Researcher: A methionine, with its long, flexible, oily side chain, sits on a helix of our target, a DUF4258 domain-containing protein from Mesorhizobium. The starting design is a 94-residue minibinder.

Target: MVRGCDWPKGQATEEIRAIARSDSLTISYKRHAIERIAERNIIMGDVLYVLKTGFVHMEPMETTRAAYKKYAMEGLCPNGGNRTLRVIVVPEKAAVFLKIVSVMWVDEVSTRAGTLNGEDDE

Starting binder: QVSEEEKNVIKLKKEFIKLLKVSKGESPKKLIKDFINLILNVPGSFKRKIKFLILFLRYLKENGYDVSEKEIKDVFKTLRKKAKKYEKKEKEDQ

Modeller: Every structure and binding outcome here is computed, and none is measured. The starting binder has no reliable placement on the target. Each candidate is compared with the parent sequence, the best design up to that point.

Researcher: Would you expect E15F with E92A to destabilise the complex?

Modeller: Yes, it is likely destabilised. Binder helices 1 and 4 each trade an acid for a hydrophobic residue, but neither design docks convincingly, so contacts offer no explanation.

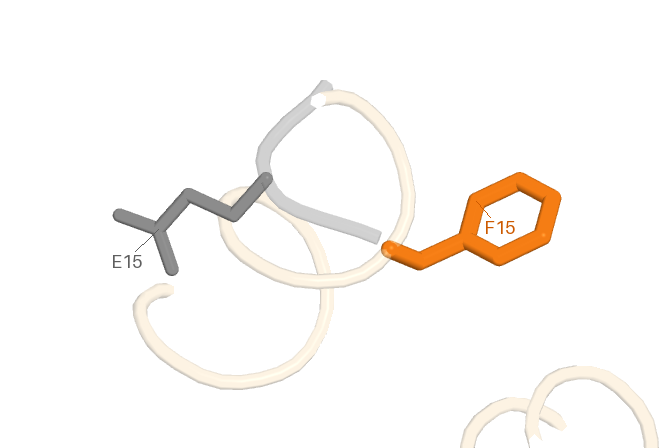
E15F, with the old binder overlaid on the new pose and no target residue near enough to draw; close-ups show old side chains gray, new ones orange and target residues blue. Each close-up shows one of several predicted models, with close polar atoms joined by dashes; the description keeps to bonds found in a majority of the models.

Researcher: With K11R, L19M, K33R and D93S, would the binder hold on more firmly?

Modeller: No, less firmly, by prediction. Three mutations are conservative and D93S removes a charge from helix 4. There is still no dependable pose to interpret.

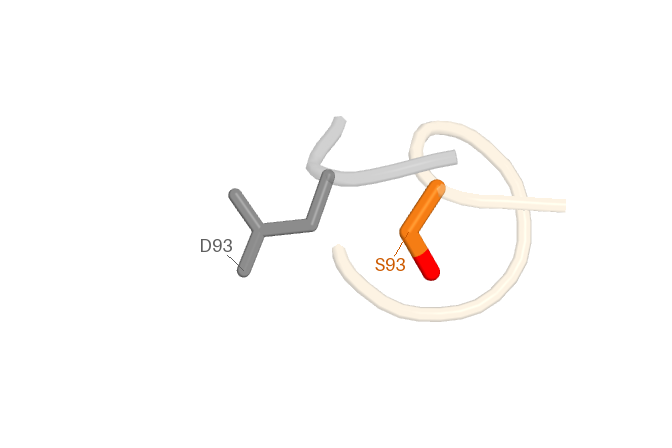
D93S, with the old binder overlaid on the new pose and no target residue within drawing range.

Researcher: Is the V42F, Y86H candidate expected to keep, gain or lose binding?

Modeller: It is likely to gain a great deal, and becomes the parent sequence. A definite pose appears. The binder's loop residue Phe42 rests on target Met44, and His86 in helix 4 lies against target strand residues Thr26 and Ser28. Aromatic rings suit methionine, though either mutation could be responsible.

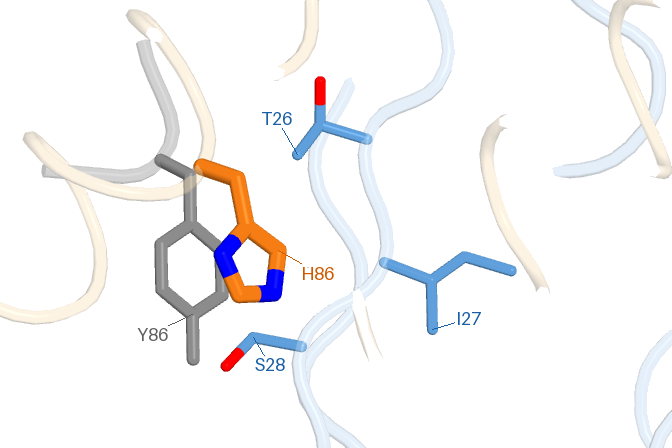
Y86H beside target Thr26, Ile27 and Ser28.

Researcher: Should K21E, V22Q, K89F and D93E together be considered a downgrade?

Modeller: Yes, a large predicted downgrade, with no clear pose left. In the parent, binder Lys21 grazes target Pro78 and Asn79, while Val22 packs against Tyr49 and Pro78. Binder Lys89 forms a salt bridge with target Glu92, and Asp93 with Arg65 and Lys99. Polar glutamine may suit Val22's hydrophobic spot poorly, but no mutation is isolated.

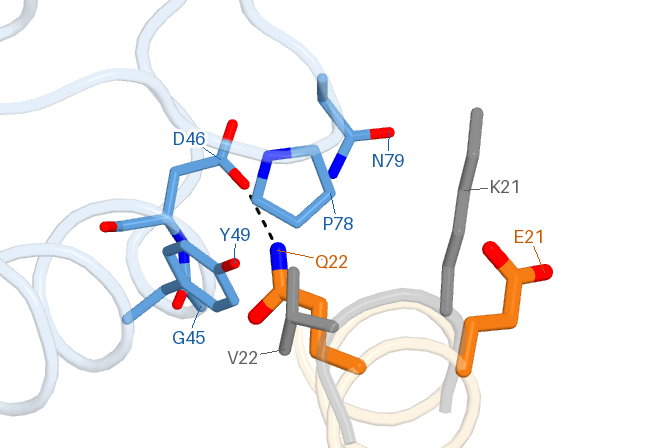
V22Q and K21E near target Tyr49, Pro78 and Asn79.

Researcher: Is the N37V, K89M candidate predicted to be the better binder?

Modeller: No, it is predicted worse. In binder helix 2, Asn37's hydrogen bond to the target's Leu25 backbone gives way to valine packing on Leu25 and Ile27. Binder Met89 keeps lysine's contact with target Phe97 but loses the salt bridge. The new packing apparently fails to repay the lost polar contacts in this pairing.

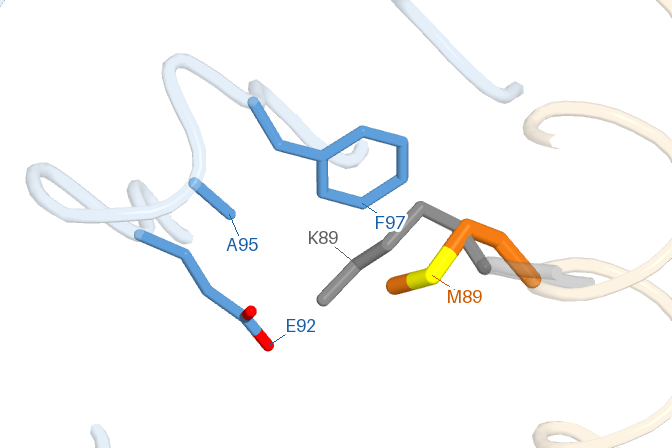
K89M near target Glu92, Ala95 and Phe97.

Researcher: Would you expect N37S with K89R to destabilise the complex?

Modeller: Yes, it is likely destabilised severely, and the binder loses its placement. Serine may be too short to reach the target's Leu25 backbone, and arginine, though still positive, may fit differently between target Glu92 and Phe97. Both explanations are guesses.

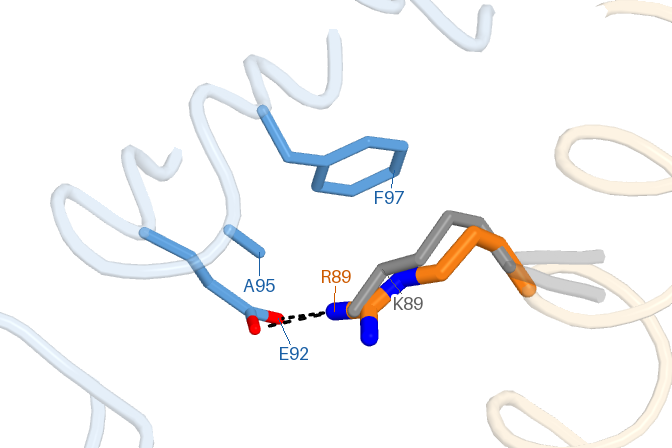
K89R near target Glu92, Ala95 and Phe97.

Researcher: Would K18W, L19H, D34F and H86N give a firmer hold?

Modeller: No, a far weaker one is predicted, without a credible pose. In the parent, binder Lys18 lies on target Ile43 and Asn79, Leu19 brushes Gly45, Asp34 touches Leu48 and pairs with Lys52, and His86 covers Thr26 and Ser28. Phenylalanine cannot keep that salt bridge and asparagine lacks histidine's ring, but the blame cannot be divided.

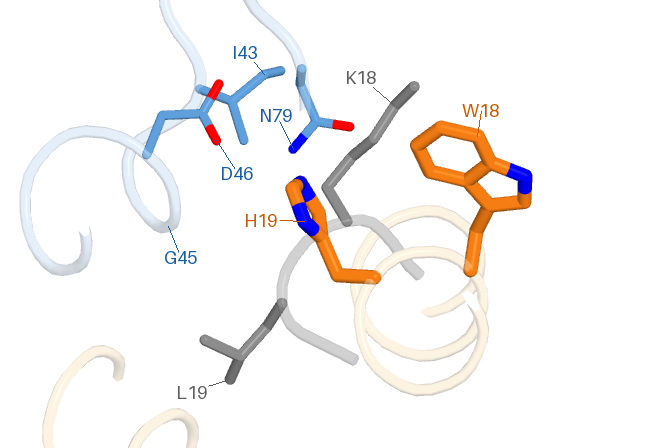
K18W and L19H, overlaid on the earlier pose, near target Ile43, Gly45, Asp46 and Asn79.

Researcher: Do K33I, N41D, K85A and E92A keep, gain or lose binding?

Modeller: They are likely to lose it heavily, along with the pose. Binder Lys33 normally pairs with target Asp23. Binder Asn41 hydrogen-bonds to the target backbone at Ile27 and Tyr29, and Lys85 does so at Ser24, Ala95 and Val96. All three replacements remove side-chain hydrogen-bond donors, which plausibly outweighs relieving the repulsion between binder Glu92 and target Glu92.

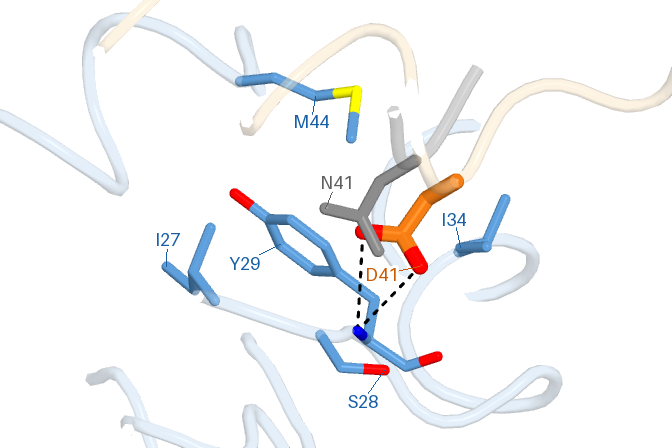
N41D among target Ile27, Ser28, Tyr29 and Met44.

Researcher: Is the K18Y, K33R, N37V, K89F candidate a downgrade?

Modeller: No, a predicted upgrade, and all four mutations carry forward. In helix 1, Tyr18 extends lysine's contacts to target Gly45, Asp46 and Pro78, adding hydrogen bonds to Gly45 and Asp46. Binder Arg33 keeps the salt bridge to target Asp23, Val37 covers Leu25 and Ile27, and Phe89 exchanges a salt bridge for broader packing on Ala95 and Phe97. Tyrosine's ring and hydroxyl seem well matched to that mixed surface, though the credit is shared. N37V and K89F each appear in earlier unsuccessful candidates, so accompanying mutations matter.

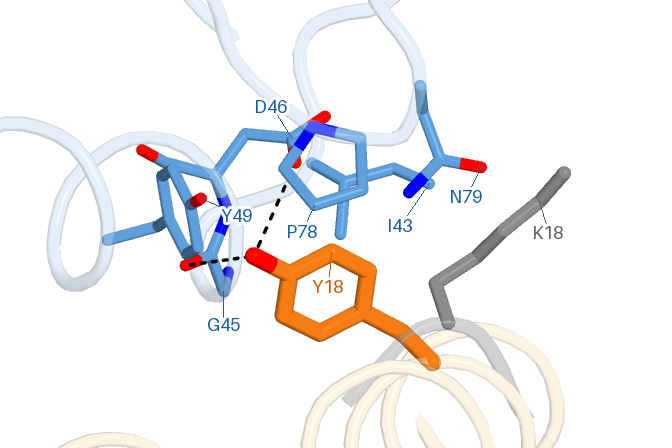
K18Y against target Ile43, Gly45, Asp46, Tyr49, Pro78 and Asn79.

Researcher: Do D34S, V37Y, H86M and F89W make a better binder?

Modeller: No, it is predicted much worse and has no settled pose. Serine gives up the charge pairing with target Lys52, and methionine replaces the ring lying on Thr26 and Ser28. Tyrosine and tryptophan may overfill the spaces beside target Leu25 and Phe97, respectively.

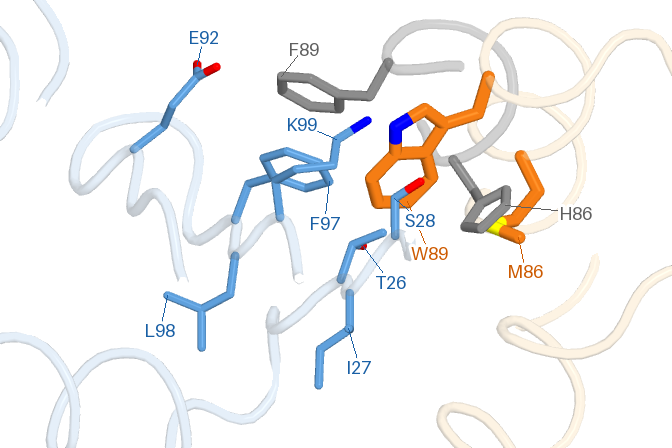
F89W and H86M, overlaid on the earlier pose, near target Thr26, Ser28, Glu92 and Phe97.

Researcher: Would you expect K11R with L38I to destabilise the complex?

Modeller: No, it is likely stabilised, and this becomes the parent sequence. Arg11 in helix 1 just reaches target Met44, where lysine has no lasting contact. Ile38 in helix 2 keeps leucine's packing on Met44 but leaves Gly45. Binder Arg33 also gains a hydrogen bond to the target's Arg21 backbone. These small shifts do not clearly explain the gain.

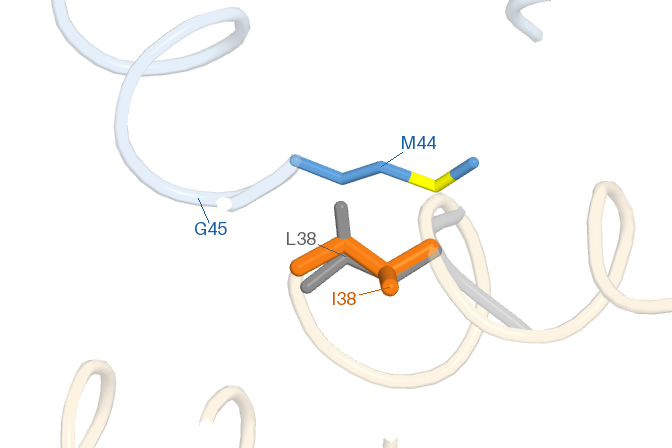
L38I beside target Met44 and Gly45.

Researcher: With K14Q, R33K, I72T and E90V, would the binder hold on more firmly?

Modeller: No, the predicted hold is about as firm, so the parent stays. Binder Lys33 drops the Arg21 bond but still pairs with target Asp23. Binder Gln14 skims target Ile43, position 72 remains clear of the target, and Val90 loses glutamate's hydrogen bond to Ser28. Both lost bonds seem dispensable here.

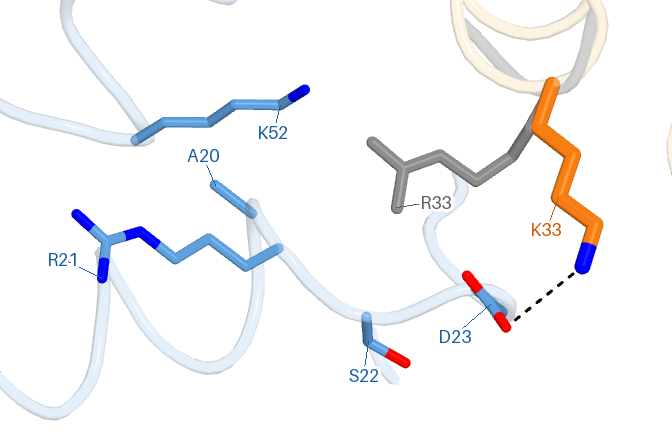
R33K near target Arg21, Asp23 and Lys52.

Researcher: Is the H86Y, F89K candidate expected to keep, gain or lose binding?

Modeller: It is likely to lose a great deal. Both mutations restore starting residues. Binder Tyr86 touches target Ser28 but lacks histidine's Thr26 packing and its hydrogen bond to the Ile27 backbone. Binder Lys89 regains target Glu92 but leaves Ala95, and contacts elsewhere with Ser24, Leu25 and Met44 disappear. Since Lys89 is compatible with the earlier large gain, I suspect losing histidine matters more.

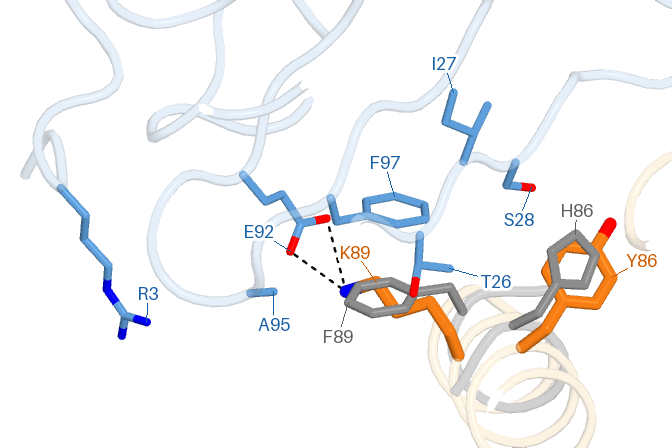
H86Y and F89K near target Thr26, Ile27, Ser28, Glu92, Ala95 and Phe97.

Researcher: Should V37I with N41I count as a downgrade?

Modeller: Yes, a steep one in the predictions. Binder Ile37 touches the same target residues as valine. Binder Ile41 packs on target Ile27, Tyr29 and Met44 but cannot make asparagine's hydrogen bond to the Ile27 backbone, possibly leaving a polar group buried without a partner. Binder Arg33 also loses its salt bridge to target Asp23.

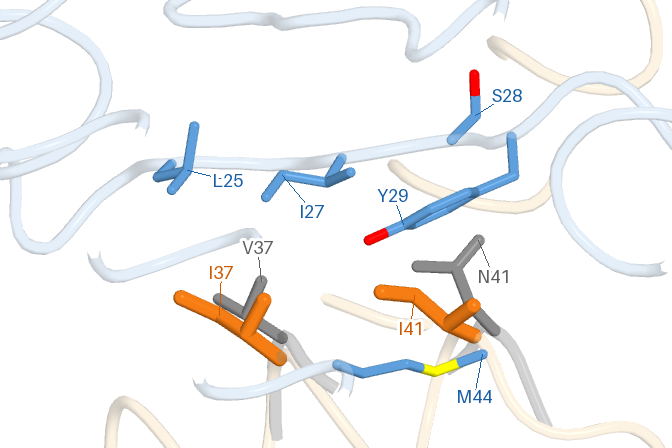
N41I and V37I against target Leu25, Ile27, Tyr29 and Met44.

Researcher: Is the R33H, K82L candidate predicted to be the better binder?

Modeller: No, it is predicted comparable and is not adopted. Binder His33 replaces the salt bridge with a hydrogen bond to the target's Asp23 backbone and adds packing on Leu25. In helix 4, Leu82 only brushes the target, losing lysine's backbone bonds to Asp23 and Leu25. This loop seems to accept different sets of contacts.

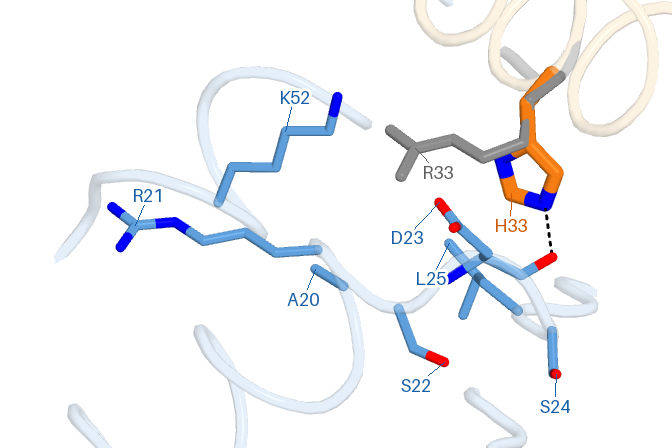
R33H near target Arg21, Asp23, Leu25 and Lys52.

Researcher: Would you expect N8I with K14R to destabilise the complex?

Modeller: No, it is likely stabilised, and both helix 1 mutations join the parent sequence. Neither original residue holds a contact with the target, nor does Ile8. Arg14, however, hydrogen-bonds to the backbone of target Asn41 and lies along Ile43. Its longer reach is the plausible cause, although an indirect effect of Ile8 remains possible.

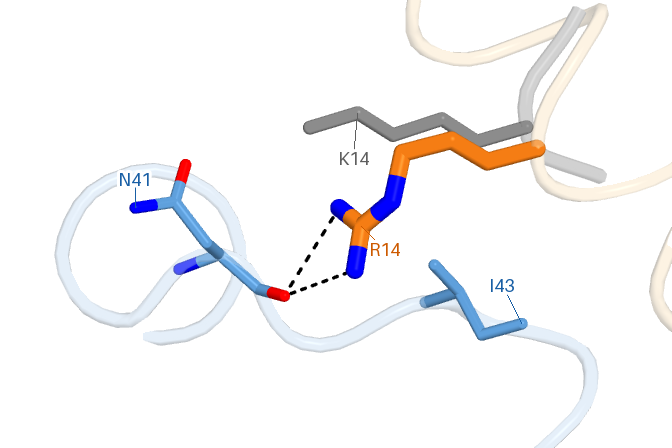
K14R beside target Asn41 and Ile43.

Researcher: Would Y18R with E90K give a firmer hold?

Modeller: No, a looser one is expected. Binder Arg18 touches only target Ile43 and Asn79, giving up tyrosine's packing on Gly45, Asp46, Tyr49 and Pro78 and its Gly45 hydrogen bond. Binder Lys90 loses the bond to target Ser28. An earlier candidate tolerates that loss, so the missing ring is the likelier cause.

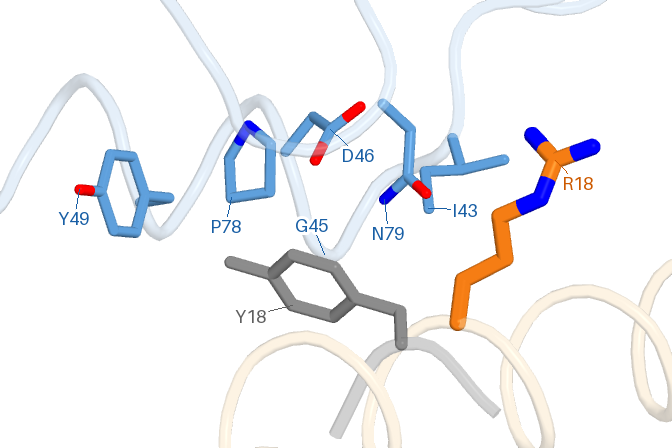
Y18R near target Ile43, Gly45, Asp46, Tyr49, Pro78 and Asn79.

Researcher: Is the D34E, E92G candidate expected to keep, gain or lose binding?

Modeller: It is likely to keep it, and the parent stands. Binder Glu34 preserves the salt bridge to target Lys52 but leaves Leu48, suggesting that charge matters more than length here. Binder position 92 has no persistent contact either way.

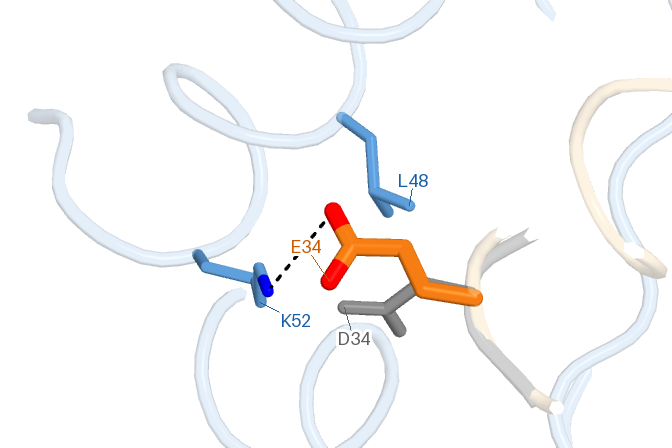
D34E beside target Leu48 and Lys52.

Researcher: Which design is best overall, and what does this target want?

Modeller: The best is the candidate that adds N8I and K14R, with a confident modelled interface and far better predicted binding than the start.

Final binder: QVSEEEKIVIRLKREFIYLLKVSKGESPKKLIRDFIVIILNFPGSFKRKIKFLILFLRYLKENGYDVSEKEIKDVFKTLRKKAKKHEKFEKEDQ

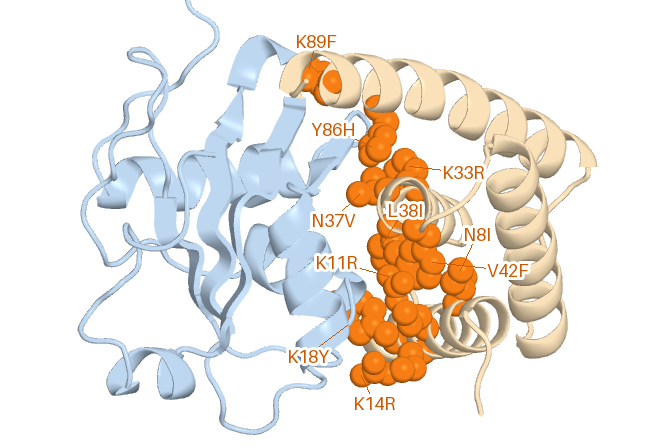
The final complex, with the target pale blue, the binder pale orange and side chains that differ from the start as orange spheres.

Modeller: The predictions favor hydrophobic cover for target Met44 from binder Ile38 and Phe42, with Tyr18 spread across the neighboring Ile43, Gly45, Tyr49 and Pro78. Binder Arg14 and Glu15 add backbone hydrogen bonds there. Along the target's strands, they favor compact Val37 on Leu25 and Ile27, His86 on Thr26, and Phe89 on Ala95 and Phe97.

They also favor binder Asn41 and Lys85 as partners for the target backbone, and acids at binder positions 34 and 93 facing target Lys52 and Lys99. Binder position 33, facing target Asp23, accepts arginine, lysine or histidine.

The predictions discourage replacing binder Asn41, His86 or Tyr18, enlarging Val37, or removing the acid at position 34. Every candidate changes several residues, so these single-position preferences remain inferences.